Biochemist: The target is a bacterial carrier domain-containing protein, possibly just one domain of it: MNTTAEALRSFVVENFLFGADTPFTDQDSLLEQGIIDSTGVLELITFLESRYQIAIADEELVPENLDSIANLTRFVTAKCGTGNRPAAQPVTAT

The starting binder is a nanobody of 125 residues: QVQLVESGGGSVQAGGSLRLSCAASGTVSRFFLMGWFRQAPGKEREGVAALLPGFGLTYYADSVKGRFTVSLDNAKNTVYLQMNSLKPEDTALYYCAATSTRSHDYLDVDNYAYWGQGTQVTVSA

Which part of the target are we looking at?

Structural biologist: A patch of helices and loops. Its hydrophobic residues include Leu31, Val41, Leu42, Ile45, Leu61, Val62, Pro63 and Leu66. Ser38 and Thr39 offer hydroxyls, while Asp37, Glu49, Asp58 and Glu59 are acidic. Numbering is sequential along each chain, with no antibody scheme. All structures and changes in binding here are computed, and none is confirmed by measurement.

Biochemist: What is the expected binding outcome of Leu52Gly + Arg102Asp + Tyr106Ser in the nanobody?

Structural biologist: Leu52 is in CDR2 and the others are in CDR3. Their contacts are unknown, because the starting design cannot be placed reliably on the target. Binding is probably diminished. The variant has no dependable pose either, so no single substitution can be blamed.

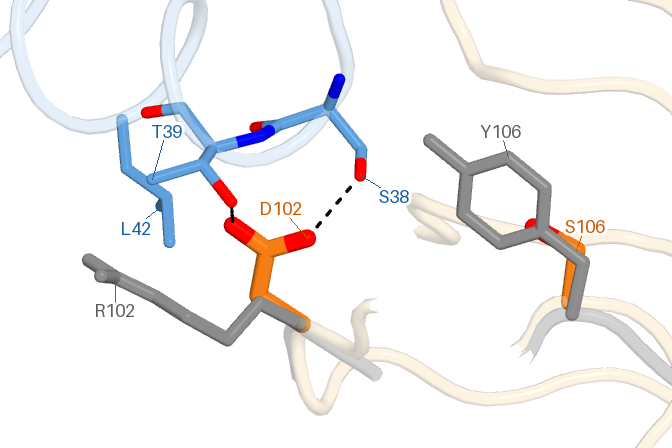
Arg102Asp and Tyr106Ser near target Ser38, Thr39 and Leu42, with the old binder laid onto the new pose, old side chains in gray, new ones in orange and target residues in blue. Here and below, any dashes link polar atoms that lie close in one sampled model; a bond that most other predictions lack is treated as absent in the text.

Biochemist: Does Tyr59Trp + Arg102Ala + Ser103Gly improve complementarity at the interface?

Structural biologist: This also changes CDR2 and CDR3 residues with no assignable partners. No, predicted binding worsens. The placement stays uncertain, leaving no contacts to explain why.

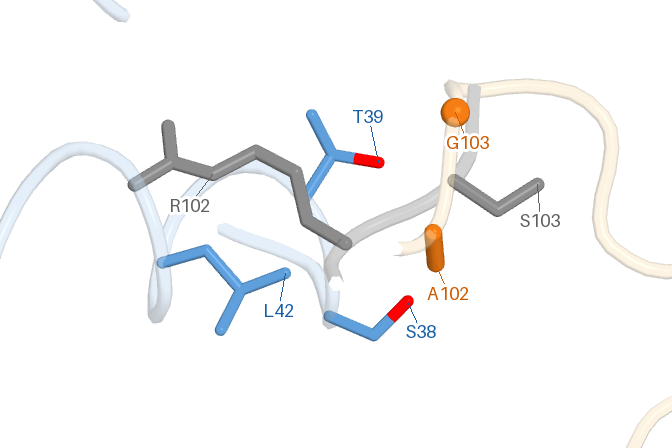
Arg102Ala and Ser103Gly near target Ser38, Thr39 and Leu42, with the old binder laid onto the new pose.

Biochemist: Does Phe32Met bring about stronger binding than the starting design has?

Structural biologist: Phe32 is in CDR1, its contacts likewise undefined. No, binding is predicted to weaken. The aromatic ring may matter, but there is still no trustworthy pose to show how. The starting design remains the parent, the best design so far, on which variants are built.

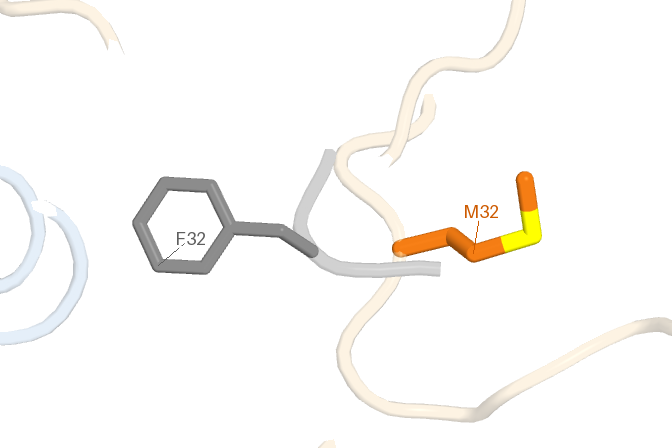
Phe32Met, with the old binder laid onto the new pose and no target residue close enough to draw.

Biochemist: Imagine a version that differs from the parent only by Tyr106Phe. How would its affinity compare?

Structural biologist: That removes the hydroxyl from a CDR3 tyrosine whose partners are unknown. Predicted affinity is higher. A credible pose now emerges, with Phe106 resting against target Ser38 and Thr39. The ring may supply a useful packing surface, though that doesn't explain why losing the hydroxyl helps. This variant becomes the parent.

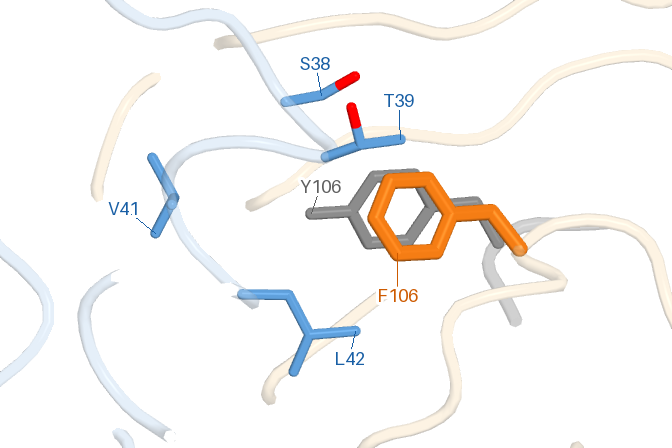
Tyr106Phe beside target Ser38, Thr39, Val41 and Leu42.

Biochemist: What should we expect from Phe55Met + Thr58Ser + Phe106Tyr?

Structural biologist: In CDR2, Phe55 lies on target Leu31, Val41, Leu61, Val62, Pro63 and Leu66, while Thr58 only grazes target Ser38. Phe106 has the contacts just described. Binding is probably much improved, and all three substitutions are carried forward.

Met55 covers the same hydrophobic patch, where its flexible chain may fit better than a rigid ring. Ser58 makes a backbone hydrogen bond to target Ser38. The restored Tyr106 hydrogen-bonds to the backbone of that serine and lies against target Ser38, Thr39 and Leu42. Binder Tyr59 also gains contact with target Thr39. The credit cannot be divided among the substitutions, but tyrosine at 106 is evidently compatible with this altered CDR2.

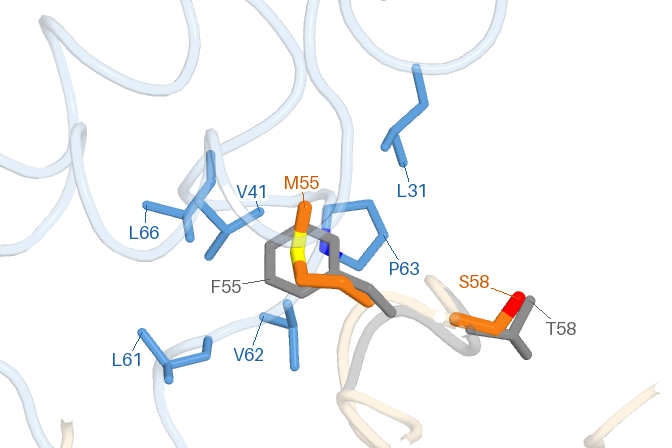
Phe55Met and Thr58Ser with target Leu31, Val41, Leu61, Val62, Pro63 and Leu66.

Biochemist: Does Tyr59Ser make for a better fit?

Structural biologist: Tyr59 is the CDR2 residue leaning on target Thr39. No, modelled binding worsens. Serine keeps no steady contact, and the losses spread: binder Leu52 and Ser58 lose their packing and hydrogen bond, respectively, with target Ser38, and binder Tyr106 leaves target Thr39. The ring probably helps seat this whole region.

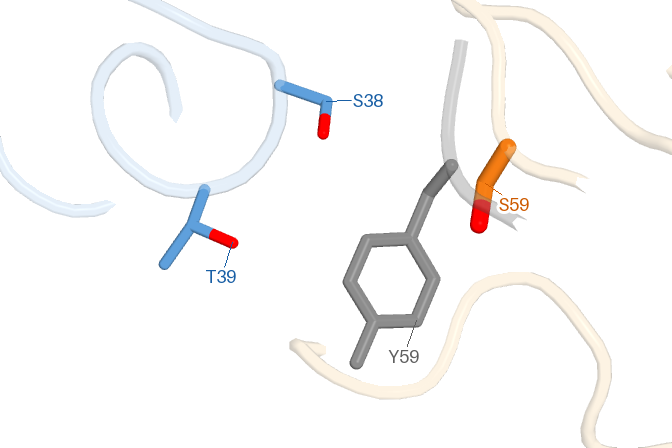
Tyr59Ser near target Ser38 and Thr39.

Biochemist: Does Ser103Pro give stronger binding than the parent?

Structural biologist: Ser103, in CDR3, only brushes target Leu42. No, predicted binding weakens sharply, and the binder can no longer be placed with confidence. Proline restricts the backbone and removes an amide hydrogen, so it may distort the loop even from a position with little direct contact.

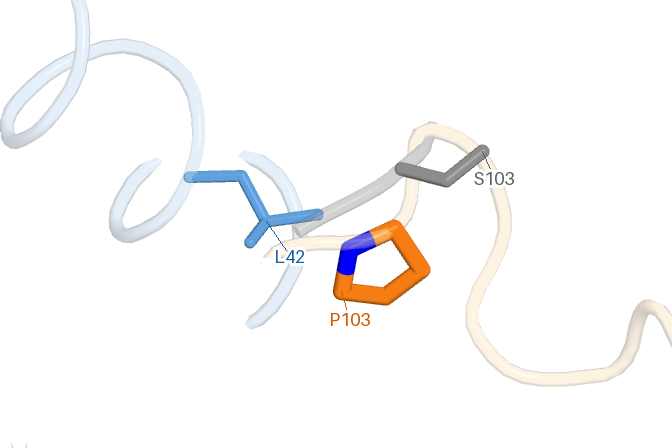
Ser103Pro near target Leu42.

Biochemist: Suppose the only change is Arg30Tyr. How would affinity compare?

Structural biologist: Arg30, in CDR1, lies against target Asp58 and Glu59. Computed affinity is roughly unchanged. Tyrosine keeps only the Glu59 contact, which suggests that a positive charge is dispensable here despite the acidic neighbours. The parent stays as it is.

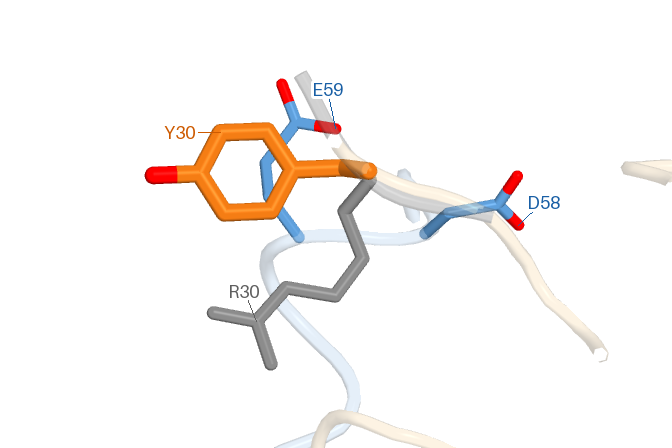
Arg30Tyr beside target Asp58 and Glu59.

Biochemist: What is the expected outcome of Tyr59Leu?

Structural biologist: This again replaces the ring that meets target Thr39. Binding is probably greatly diminished, and no reliable pose remains. Hydrophobicity alone seems insufficient. Both serine and leucine lack tyrosine's flat ring and reach, though the contacts don't say why leucine costs more.

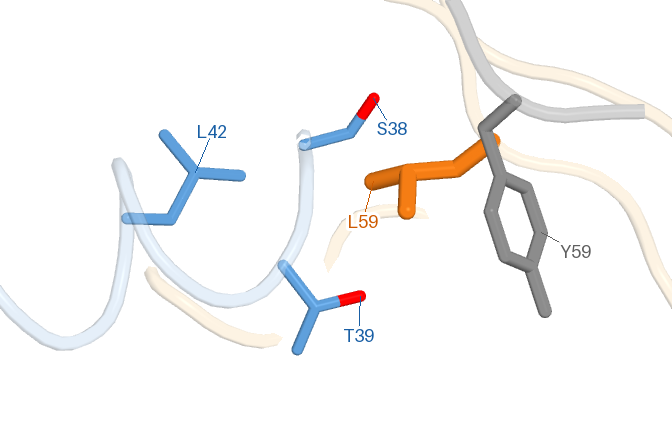
Tyr59Leu with target Ser38, Thr39 and Leu42.

Biochemist: Does Phe32Leu improve complementarity?

Structural biologist: In the current parent, Phe32 sits against target Leu42 and Leu61 and makes a backbone hydrogen bond to target Asp58. No, predicted binding is far worse. Leucine retains only the Leu42 contact. Binder Tyr106 gains a hydrogen bond to the backbone of target Thr39, but binder Ser58 loses its bond to target Ser38, and binder Tyr59 comes away from Thr39. The smaller side chain probably cannot span both target leucines, letting the binder shift.

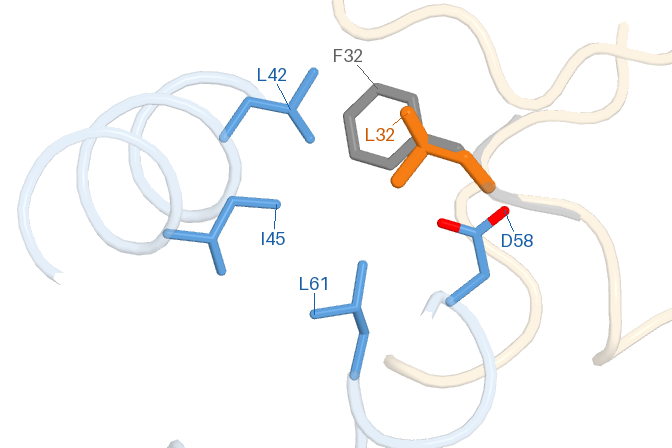
Phe32Leu with target Leu42, Ile45, Asp58 and Leu61.

Biochemist: Does Phe32Trp bring about stronger binding?

Structural biologist: Here the ring spanning those two leucines is enlarged. No, binding is expected to weaken greatly. Tryptophan keeps the old contacts and also reaches target Val41 and Ile45, and binder Tyr106 again bonds to the backbone of target Thr39. However, binder Ser58, Tyr59 and Ser100 lose their interactions with target Ser38, Thr39 and Asp58, respectively. The extra bulk seems to gain local contact at the expense of the wider fit.

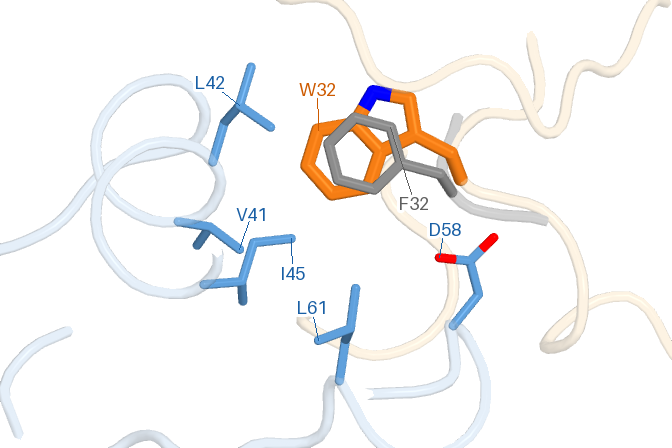
Phe32Trp with target Val41, Leu42, Ile45, Asp58 and Leu61.

Biochemist: Imagine the parent with only Arg30His. How would its affinity compare?

Structural biologist: The arginine touches target Asp58 and Glu59, as before. Predicted affinity is higher, and this variant becomes the parent. Histidine contacts only Glu59. A compact polar ring may suit this acidic spot, but tyrosine has the same partner without the benefit, so the contacts don't explain the gain.

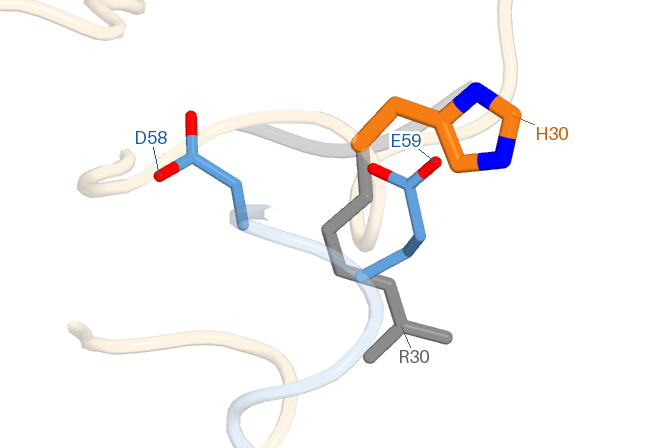
Arg30His beside target Asp58 and Glu59.

Biochemist: What outcome is expected for Met55Thr?

Structural biologist: Met55 covers target Leu31, Val41, Leu61, Val62, Pro63 and Leu66, and its backbone hydrogen-bonds with that of Leu61. Binding is probably much diminished, and the pose becomes uncertain. Threonine is short, branched and polar, so it likely cannot cover a greasy surface that both methionine and phenylalanine reach across.

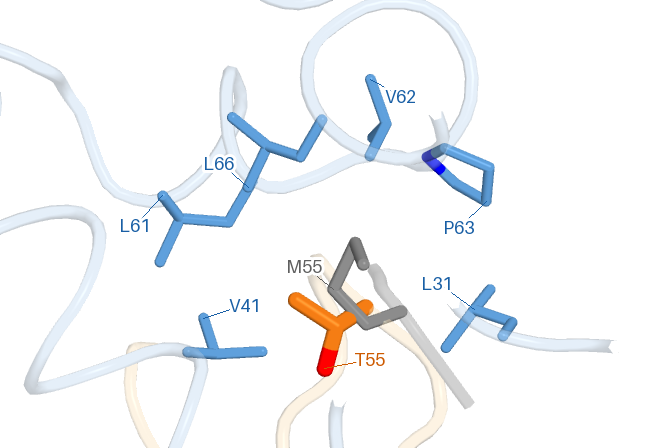
Met55Thr, laid onto the earlier design's pose, with target Leu31, Val41, Leu61, Val62, Pro63 and Leu66.

Biochemist: Does Gly54Asn improve the fit to the target?

Structural biologist: Gly54, in CDR2, makes glancing contact with target Leu61, Val62 and Pro63. No, predicted binding is about the same. Asparagine hydrogen-bonds to the backbone of target Asp58, and binder His30 gains a hydrogen bond to target Glu59, but binder His104 loses contact with target Leu42. These changes may cancel, particularly as new hydrogen bonds must replace those made with water. The parent keeps its glycine.

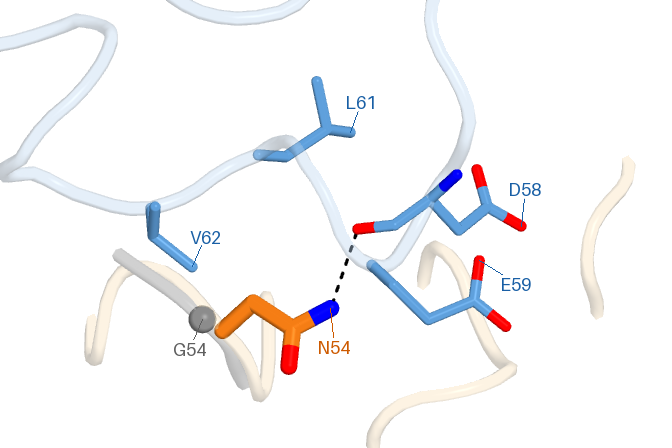
Gly54Asn with target Asp58, Glu59, Leu61 and Val62.

Biochemist: Does Ser100Met strengthen binding relative to the parent?

Structural biologist: Ser100, in CDR3, hydrogen-bonds to target Asp58. No, modelled binding weakens a great deal. Methionine hardly meets that aspartate, binder Phe32 loses its backbone bond to it, and binder Tyr106 loses contact with target Leu42. A small hydrogen-bond donor probably suits the carboxylate far better than a long nonpolar chain.

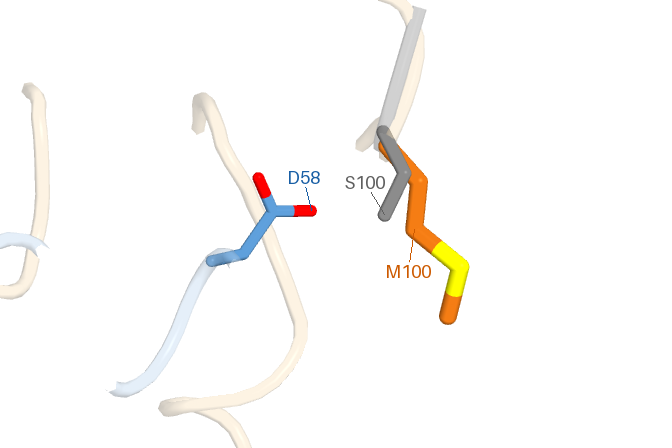
Ser100Met beside target Asp58.

Biochemist: If a variant differs only by Tyr106Arg, how does its affinity compare?

Structural biologist: Tyr106 lies across target Ser38, Thr39 and Leu42 and bonds to the Ser38 backbone. Predicted affinity is lower. Arginine hydrogen-bonds to Ser38 and Thr39 but packs only against Thr39, which binder Tyr59 no longer touches. Since phenylalanine and tyrosine each appear in an improved variant, aromatic packing may matter more here than added hydrogen bonds.

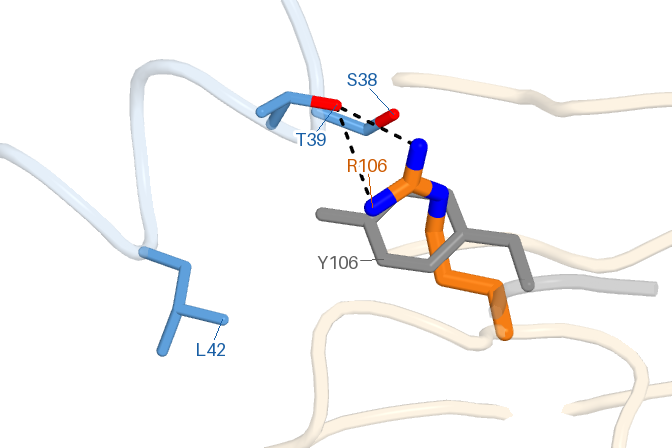
Tyr106Arg with target Ser38, Thr39 and Leu42.

Biochemist: Which design comes out best overall?

Structural biologist: The one carrying Arg30His + Phe55Met + Thr58Ser, with position 106 back at tyrosine. It has a confidently modelled interface and is predicted to bind far better than the start: QVQLVESGGGSVQAGGSLRLSCAASGTVSHFFLMGWFRQAPGKEREGVAALLPGMGLSYYADSVKGRFTVSLDNAKNTVYLQMNSLKPEDTALYYCAATSTRSHDYLDVDNYAYWGQGTQVTVSA

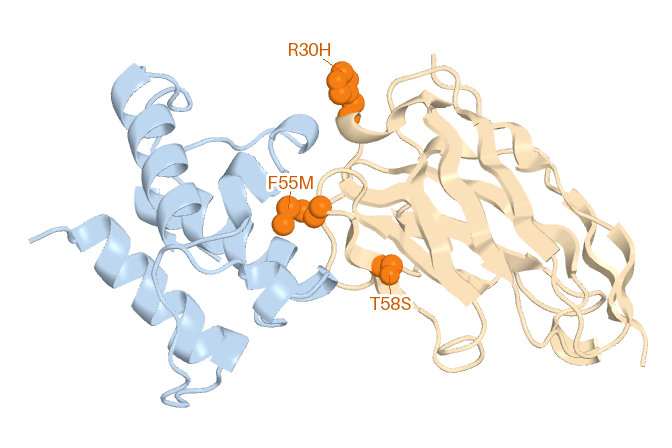
The whole final complex, with the target in pale blue, the binder in pale orange and the side chains that differ from the start as orange spheres.

Biochemist: So what does this target want from a binder?

Structural biologist: The predictions favor well-sized hydrophobic side chains supported by polar contacts. Binder position 55 calls for a long nonpolar residue such as methionine over the patch around target Val41 and Leu61. At binder position 32, phenylalanine spans target Leu42 and Leu61 and fares better than methionine, leucine or tryptophan.

Around target Ser38 and Thr39, the favored binder has tyrosine at 59, an aromatic ring at 106 and a backbone hydrogen bond from Ser58, with Leu52 and Leu57 packing alongside. On the acidic side, it presents a small donor, Ser100, to target Asp58, and His30 to target Glu59. Binder Arg102 forms modelled salt bridges with target Glu49 and Asp58 and joins binder His104 against target Leu42, though no variant isolates either residue.

The predictions argue against proline at 103, threonine at 55, nonpolar bulk at 100, and losing the ring at 32, 59 or 106. They also give no reason to favor extra contacts at one position when these disturb the rest of the interface.